The target is a DUF5615 family PIN-like protein from Bacteroidota, possibly a single domain of it.

Target sequence: MKFLANENFPLKSFRILQDKGYDIKHIGLELPSVTDEEVMAFAIEEGRAIITFDSDYGELVYKHGYKPPGVIYLRWK

Starting antibody Fv, numbered sequentially along each chain: VH: QVQLQQSGPELVKPGASVKMSCKASGYTFTSDNIGWVKQRTGQGLEWIGEIKPENGDTYYNEKFKDKATLTADKSSNTAYMQLSSLTSEDSAVYFCARLNKGLRFALDYWGQGTTVTVSS VL: DIELTQSPASLSASVGETVTITCRASGNIFSFLAWYQQKQGKSPQLLVYKASNLADGVPSRFSGSGSGTQYSLKINSLQPEDFGSYYCQHTIGSRLRTFGGGTKLEIK

A model of the two together, with the target as the first chain:
Amino acid sequence: MKFLANENFPLKSFRILQDKGYDIKHIGLELPSVTDEEVMAFAIEEGRAIITFDSDYGELVYKHGYKPPGVIYLRWK
Amino acid sequence: QVQLQQSGPELVKPGASVKMSCKASGYTFTSDNIGWVKQRTGQGLEWIGEIKPENGDTYYNEKFKDKATLTADKSSNTAYMQLSSLTSEDSAVYFCARLNKGLRFALDYWGQGTTVTVSS
Amino acid sequence: DIELTQSPASLSASVGETVTITCRASGNIFSFLAWYQQKQGKSPQLLVYKASNLADGVPSRFSGSGSGTQYSLKINSLQPEDFGSYYCQHTIGSRLRTFGGGTKLEIK
């Protein structure tokens, strides 16, 4: 499964996942000043599940009819 | 000022290979990708693929996957494209251009083009 | 793969006229669309990025619009230097960045 970390996803966590061999991109490294809708668009085009700490991404998918492969929510400790 | 300076014209025989260069100046070479575009005489623009100079990652149009090889040399700020097994269909002008991430991957600066002529 | 259908393929117009060129995508490209101008024998030049933003130095008589699958480039009050070929390109993702077939704008 391919992943896309949203702009606020910690870079250290991203590097750990990347080093473990996951096919993951970080939207902040691909596009500066990205909007949530642009994250969704990028994820759909590349076939990537969004990985994020932001629970609002599920609402954006439903509200705008976006269909990324999936959204994975992570929680703060 | 941003410039992409491409290598000069190539006259080659069928079956040969050619390697052309695209030297970047006026910006941080690793900050944006380099895309390659084909244009045959009197024809439109055709996307070949791109390279990420920071790590060497490449993304190809499937049509060109077995024809073109993209590389980059960070020490010389130069991207390269090699075309293999040349046929008359490969006679074209080849452009390099900067994929500007801030402009959502628009090609904001273009090289002058390298003309490849494949003749028997 | 997303295909772009650009129309018309060719267009004749007079200096001072207003023209519109369209670009239709086979799927949503989320305004990740650029427009280029190419004068004969020259490299293409960026006109518009992200559907509606003018590139630096592009005259205000050019404008881009659209969303979803339908996009347009409008040229108000054509000048002699505006004749040439125009291309749209989608720029979403990194897999494929397809050009439209082009529109040749010729003097009437």
């Amino acid at each position: 499964m391919k992943f896309l970390a949203n702009e606020n996803f910690p870079l250290k966590s991203f590097r750990i996942l990347q080093d473990k061999g996951y096919d993951i991109k970080h939207i902040g490294l691909e596009l500066p000043s990205v909007t949530d809708e642009e994250v969704m668009a990028f994820a759909i085009e590349e076939g990537r599940a969004i990985i994020t700490f932001d629970s609002d991404y599920g609402e954006l998918v439903y509200k705008h009819g976006y269909k990324p492969p999936g959204v994975i929510y992570l929680r703060w400790k | 000022q941003v410039q992409l300076q491409q290598s000069g014209p190539e006259l080659v025989k069928p079956g040969a290979s050619v390697k052309m260069s695209c030297k970047a100046s006026g910006y941080t070479f690793t900050s944006d990708n380099i895309g390659w575009v084909k244009q045959r005489t009197g024809q439109g623009l055709e996307w070949i693929g791109e390279i990420k100079p920071e790590n060497g990652d490449t993304y190809y149009n499937e049509k060109f996957k077995d024809k073109a090889t993209l590389t980059a040399d960070k020490s010389s700020n130069t991207a390269y494209m090699q075309l293999s097994s040349l046929t008359s269909e490969d006679s074209a002008v080849y452009f390099c251009a900067r994929l500007n991430k801030g402009l959502r991957f628009a090609l904001d600066y273009w090289g002058q083009g390298t003309t490849v002529t494949v003749s028997s | 793969d997303i295909e772009l259908t650009q129309s018309p393929a060719s267009l004749s117009a007079s200096v001072g006229e207003t023209v519109t060129i369209t670009c239709r995508a086979s799927g949503n490209i989320f305004s990740f669309l650029a427009w280029y101008q190419q004068k004969q024998g020259k490299s293409p030049q960026l006109l518009v990025y992200k559907a509606s933003n003018l590139a630096d130095g592009v005259p205000s008589r050019f404008s881009g619009s659209g969303s979803g699958t339908q996009y347009s480039l409008k040229i108000n009050s054509l000048q002699p230097e505006d004749f040439g070929s125009y291309y749209c390109q989608h720029t979403i993702g990194s897999r494929l960045r397809t050009f439209g077939g082009g529109t040749k704008l010729e003097i009437k």

Every structure and binding outcome here comes from prediction rather than measurement.

## Candidate 1

Problem: The template, meaning the best design so far, is initially the starting Fv. Is VL I92V, in CDR-L3, predicted to strengthen or weaken the complex?

Solution: Weaken it. VL I92 rests against A41 and E45 on a target helix. Shorter valine may not reach that surface, though this candidate yields no reliable pose to check. The template stays.

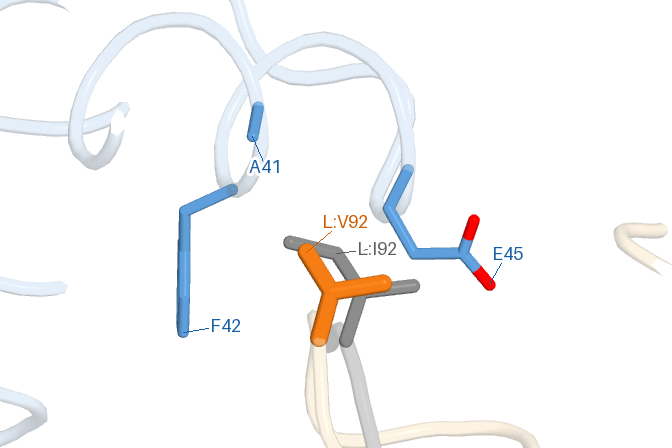
VL I92V near target A41, F42 and E45, with the old side chain gray, the new one orange and target residues blue. Dashes in these pictures mark polar contacts in a single prediction; the text goes by what most predictions agree on, which may be fewer bonds.

## Candidate 2

Problem: Would the variant with VL G93N, in CDR-L3, be expected to bind less well than the template?

Solution: No; better binding is predicted. Glycine only grazes target F42, E45 and E46, whereas asparagine hydrogen-bonds to the E45 backbone, plausibly anchoring the loop. Elsewhere, VH Y59, K101 and F105 gain contacts with target K25, L29 and F42 respectively, while VL F30 leaves target Y66. This becomes the template.

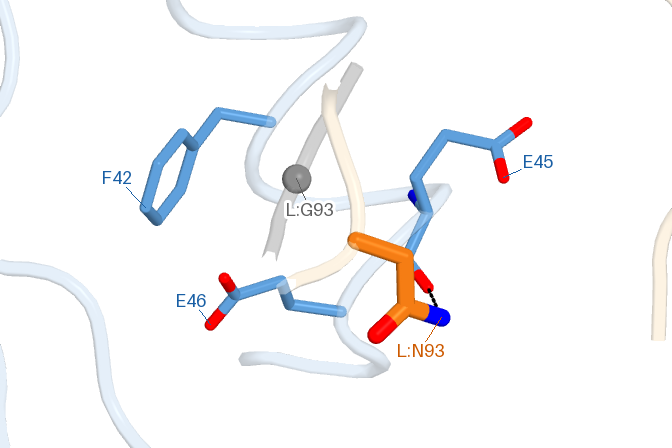
VL G93N with target F42, E45 and E46.

## Candidate 3

Problem: What is VL S94N, in CDR-L3, likely to do to predicted binding?

Solution: Likely diminish it greatly. Serine hydrogen-bonds to target K25 and E46, and its backbone also bonds to E46. Asparagine is polar too, but may be too large for this arrangement; no dependable pose emerges to confirm that. Serine stays.

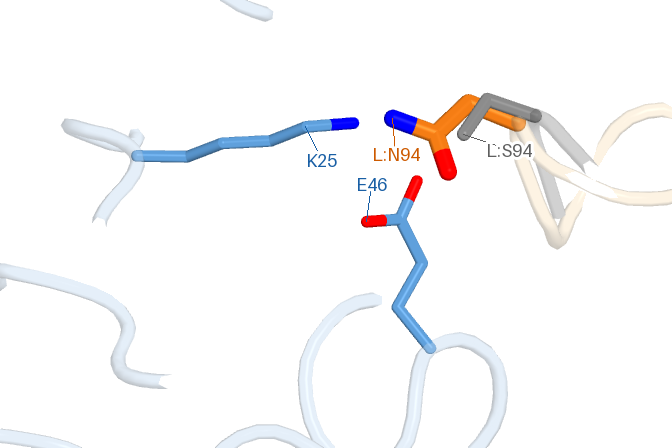
VL S94N overlaid on the template's pose, with target K25 and E46.

## Candidate 4

Problem: Does VH Y59D/VL I92L, in CDR-H2 and CDR-L3, strengthen or weaken the modelled complex?

Solution: It strengthens it. VH D59 replaces tyrosine's packing against target K25, a strand residue, with a salt bridge. VL L92 covers target A41, F42 and E45 just as isoleucine does. VL S94 loses a hydrogen bond to target E46, and VH K52 comes close to the like charge of K25. Charge pairing could explain the gain, but neither substitution is tested alone. Both enter the template.

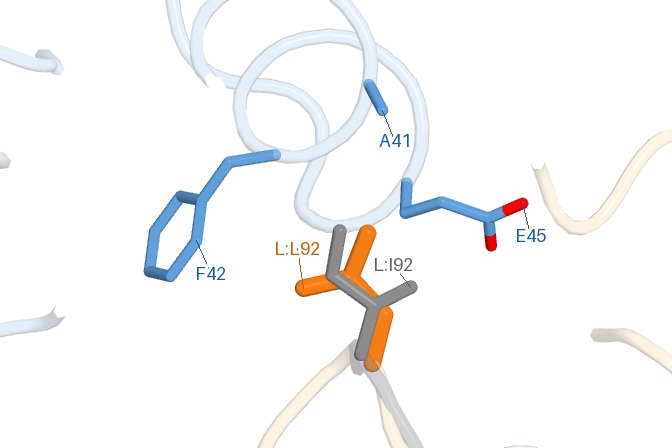
VL I92L with target A41, F42 and E45.

## Candidate 5

Problem: Would the variant with VH D57S/VL K50E, in CDR-H2 and CDR-L2, be predicted to bind less well than the template?

Solution: Yes, much weaker binding is expected. In the template, VH D57 only brushes target Q18, while VL K50 forms a salt bridge with target E38. Glutamate there would probably repel E38, but with paired substitutions and no trustworthy pose, the cause is uncertain. Neither is kept.

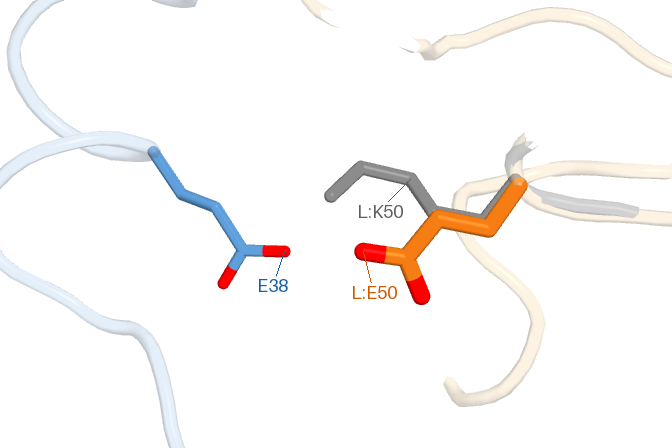
VL K50E overlaid on the template's pose, with target E38.

## Candidate 6

Problem: What is VH R104I, in CDR-H3, likely to do to predicted binding?

Solution: Likely reduce it sharply. Arginine lies against target L31 and E38, hydrogen-bonds to the loop backbone at P32 and S33, and pairs its charge with E38. Isoleucine, short and nonpolar, merely skims target L31 and V34. New packing by VH K101 on target P32 and VL H90 on target E45 evidently cannot compensate. Arginine stays.

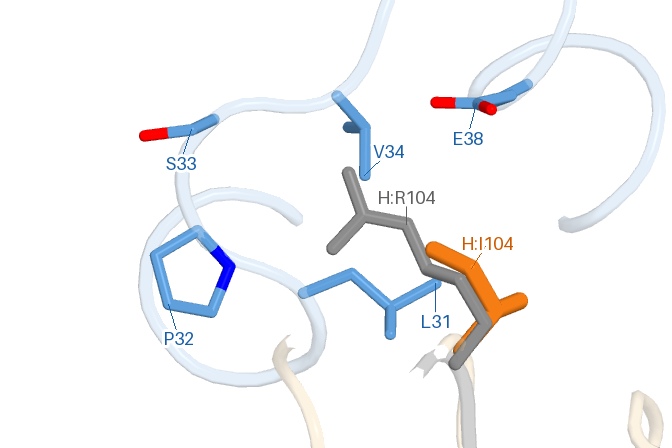
VH R104I with target L31, P32, S33, V34 and E38.

## Candidate 7

Problem: Is VH G102M, in CDR-H3, predicted to strengthen or weaken the complex?

Solution: Neither. Methionine settles against target P32, which glycine scarcely reaches. The added nonpolar contact apparently brings little net benefit, and the template is unchanged.

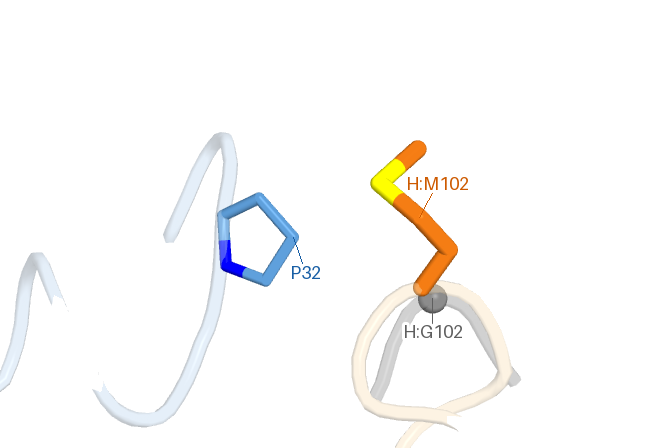
VH G102M with target P32.

## Candidate 8

Problem: Would the variant with VL F30L, in CDR-L1, be expected to bind less well than the template?

Solution: Yes, weaker binding is predicted. Phenylalanine spreads across target A41, I44 and E45, while leucine retains only A41. The broad ring seems to suit this helix face better, even though VL H90 and S94 gain contacts with target E45 and E46 respectively. Phenylalanine stays.

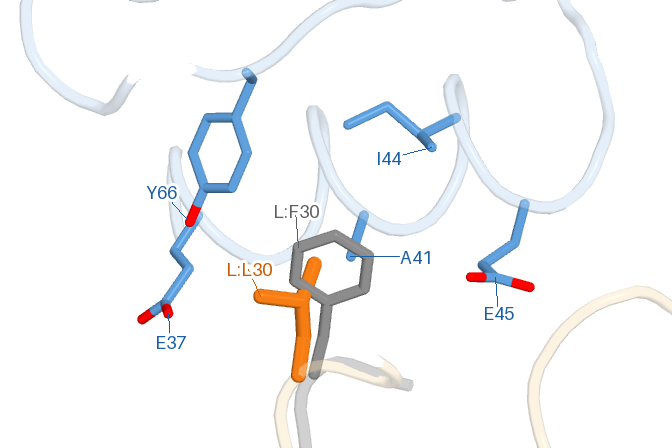
VL F30L with target E37, A41, I44, E45 and Y66.

## Candidate 9

Problem: What is VH F105Y, in CDR-H3, likely to do to predicted binding?

Solution: Likely enhance it. Phenylalanine sits against target E30, L31 and F42. Tyrosine keeps the packing on L31 and F42 and adds hydrogen bonds to the side chain and backbone of E30. Its hydroxyl probably accounts for the gain, which comes despite losing the salt bridge from VH D59 to target K25. This becomes the template.

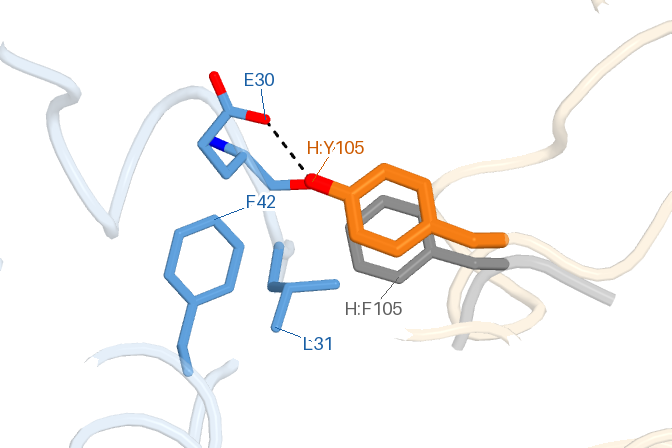
VH F105Y with target E30, L31 and F42.

## Candidate 10

Problem: With VH Y105 in place, does VL F30L strengthen or weaken the modelled complex?

Solution: It weakens it again. Leucine holds target A41 but gives up I44 and E45. VH D59 regains its salt bridge and VL H90 meets target E45, yet these seem not to replace the ring's coverage. The template stays.

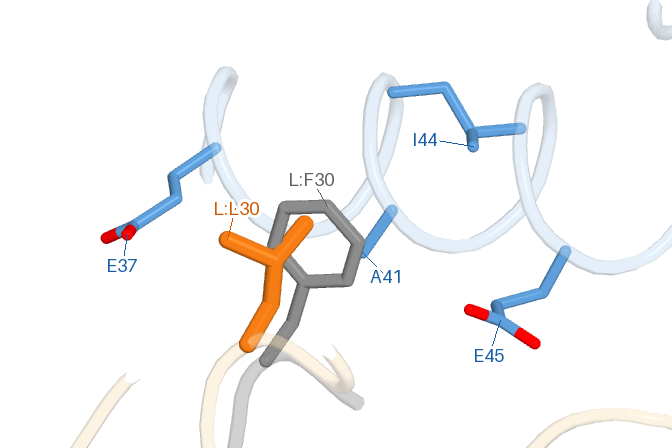
VL F30L with target E37, A41, I44 and E45.

## Candidate 11

Problem: Would the VL S94R variant be predicted to bind less well than the template?

Solution: Yes, poorer binding is expected. Serine's hydrogen bonds to target K25 and E46 give way to a positive charge beside K25. The salt bridge from VH K52 to target E30 also goes, as does VL F30's packing on target I44 and E45. Bulk and repulsion may together displace the binder. Serine stays.

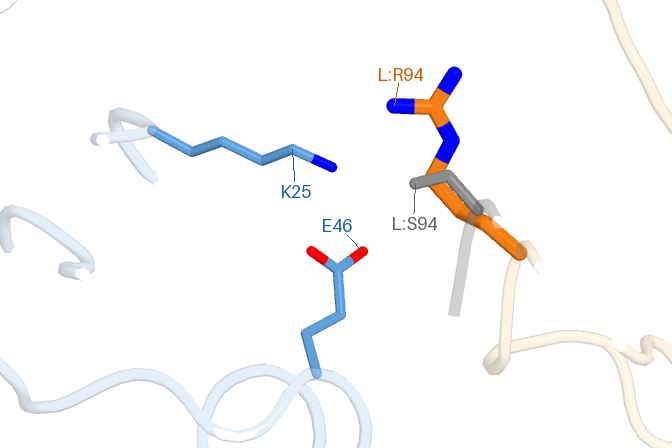
VL S94R with target K25 and E46.

## Candidate 12

Problem: What is VH D57E, in CDR-H2, likely to do to predicted binding?

Solution: Likely nothing. Aspartate is at the edge of target Q18, and the longer glutamate finds no consistent partner. With the charge preserved and little contact at stake, a similar result makes sense. The template is unchanged.

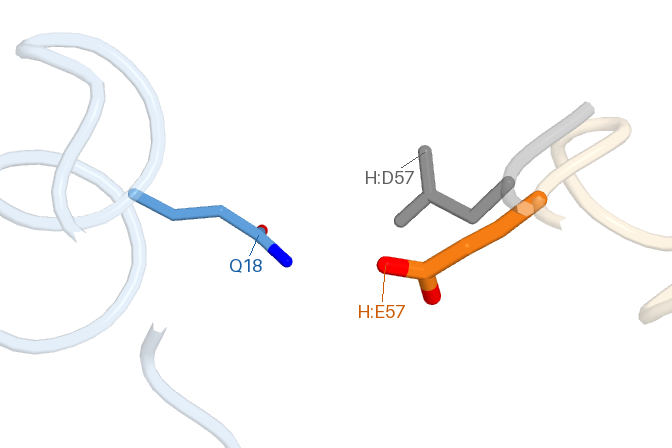
VH D57E with target Q18.

## Candidate 13

Problem: Is VH G102D/VL S94Y, in CDR-H3 and CDR-L3, predicted to strengthen or weaken the complex?

Solution: Weaken it. VH D102, like glycine, hardly meets target P32. VL Y94 trades serine's hydrogen bonds for one to target K2 and packing on E46. Elsewhere, VH K52 loses its salt bridge to target E30, and VL F30 and N93 lose contacts with target E45. This fits a preference for a small residue at VL 94, although the aspartate may contribute. Neither is kept.

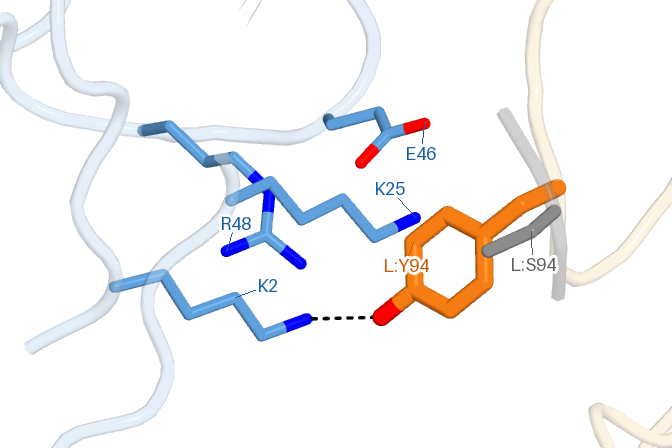
VL S94Y with target K2, K25, E46 and R48.

## Candidate 14

Problem: Would the VH R104W variant be expected to bind less well than the template?

Solution: Yes, a weaker complex is predicted. Tryptophan lies against target L31 and P32 and keeps the hydrogen bond to the S33 backbone, but loses the P32 hydrogen bond and the E38 salt bridge. VH K52 and VL F30 also shed contacts. Retaining part of arginine's role may explain why the predicted loss is smaller than with isoleucine. Arginine stays.

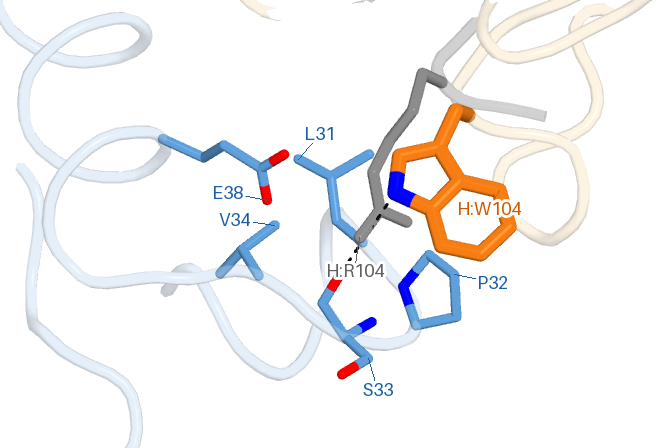
VH R104W with target L31, P32, S33, V34 and E38.

## Candidate 15

Problem: What is VH N55R, in CDR-H2, likely to do to predicted binding?

Solution: Likely improve it. Asparagine has no lasting contact, whereas arginine reaches a target helix, lying along R15, hydrogen-bonding to Q18 and forming a salt bridge with D19. These gains appear to outweigh the like charge of R15. VH D59 also recovers its bridge to target K25, while VL F32 leaves target A41. This becomes the template.

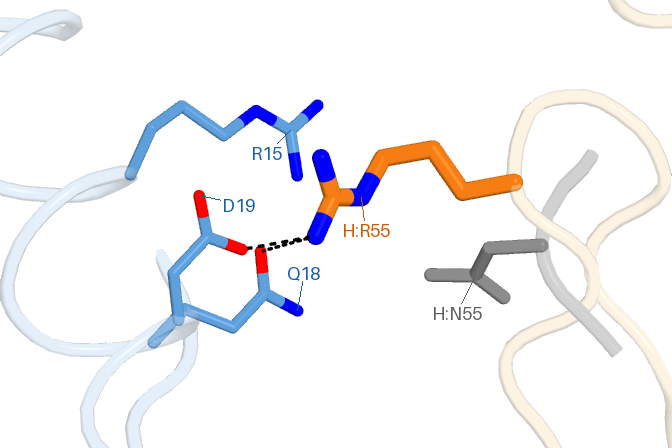
VH N55R with target R15, Q18 and D19.

## Candidate 16

Problem: Does VH Y105W strengthen or weaken the modelled complex?

Solution: It weakens it. Tryptophan still covers target E30, L31 and F42 but lacks tyrosine's hydrogen bonds to E30, again suggesting that the hydroxyl matters. VL F30 and N93 lose packing too, although VL S94 gains a hydrogen bond to target E46. Tyrosine stays.

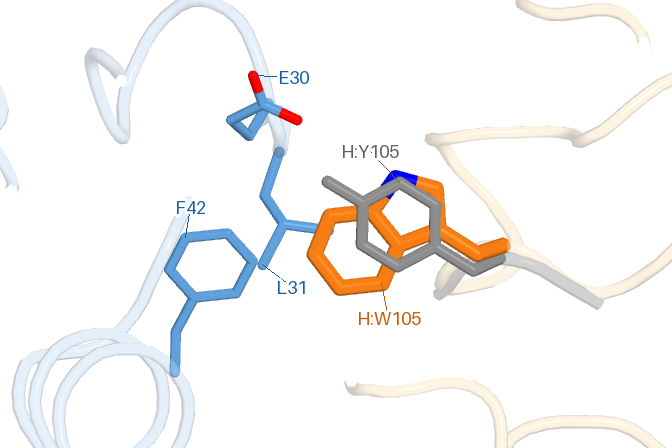
VH Y105W with target E30, L31 and F42.

## Candidate 17

Problem: Would the variant with VH Y105G/VL N28Y, in CDR-H3 and CDR-L1, be predicted to bind less well than the template?

Solution: Yes, weaker binding is expected. Glycine gives up all of VH Y105's packing and hydrogen bonding, while VL 28 only grazes target E45 with either side chain. Removing VH Y105 is the likelier cause, though the pair cannot be separated. Neither is kept.

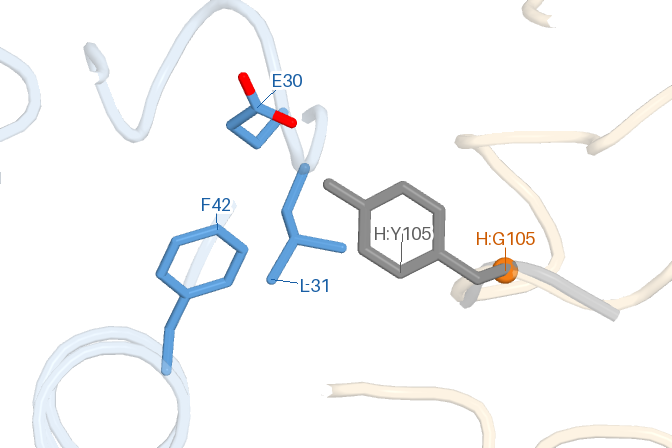
VH Y105G with target E30, L31 and F42.

## What the predictions favor

The best design is candidate 15, carrying VH N55R/Y59D/F105Y and VL I92L/G93N. Its predicted binding is far better than the starting Fv's, and its modelled interface is moderately confident.

Final sequence: VH: QVQLQQSGPELVKPGASVKMSCKASGYTFTSDNIGWVKQRTGQGLEWIGEIKPERGDTDYNEKFKDKATLTADKSSNTAYMQLSSLTSEDSAVYFCARLNKGLRYALDYWGQGTTVTVSS VL: DIELTQSPASLSASVGETVTITCRASGNIFSFLAWYQQKQGKSPQLLVYKASNLADGVPSRFSGSGSGTQYSLKINSLQPEDFGSYYCQHTLNSRLRTFGGGTKLEIK

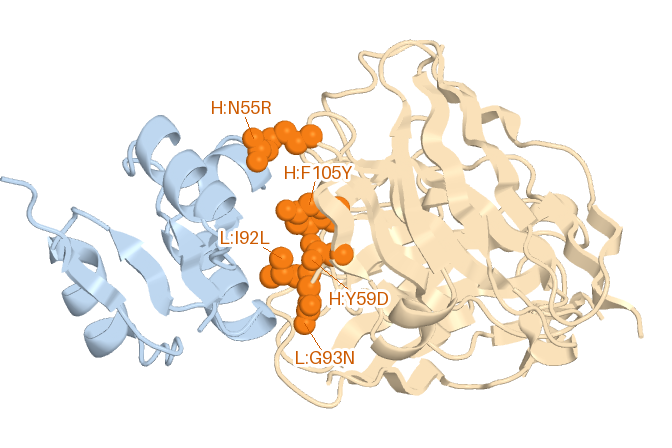
The final complex, with the target pale blue, the binder pale orange and side chains that differ from the start as orange spheres.

In CDR-H3, the predictions favor side chains that both pack and make polar bonds: arginine at VH 104 for target E38 and the L31 to S33 loop, and tyrosine at VH 105 for target E30, L31 and F42. Along the target helix at A41 to E46, they favor a broad ring at VL 30, leucine or isoleucine at VL 92, asparagine at VL 93, and a small serine at VL 94, which also reaches target K25.

Complementary charges complete the modelled interface. Arginine at VH 55 pairs with target D19 and has direct support from a single substitution. The pairings of VH D59 with target K25, VL K50 with target E38, and VH K52 with target E30 look useful, but none is tested alone.

The predictions argue against shrinking VL 30 or 92, enlarging VL 94, replacing VH R104 or Y105 with mainly hydrophobic residues, and probably placing an acid opposite target E38. Methionine at VH 102 and glutamate at VH 57 offer no predicted advantage.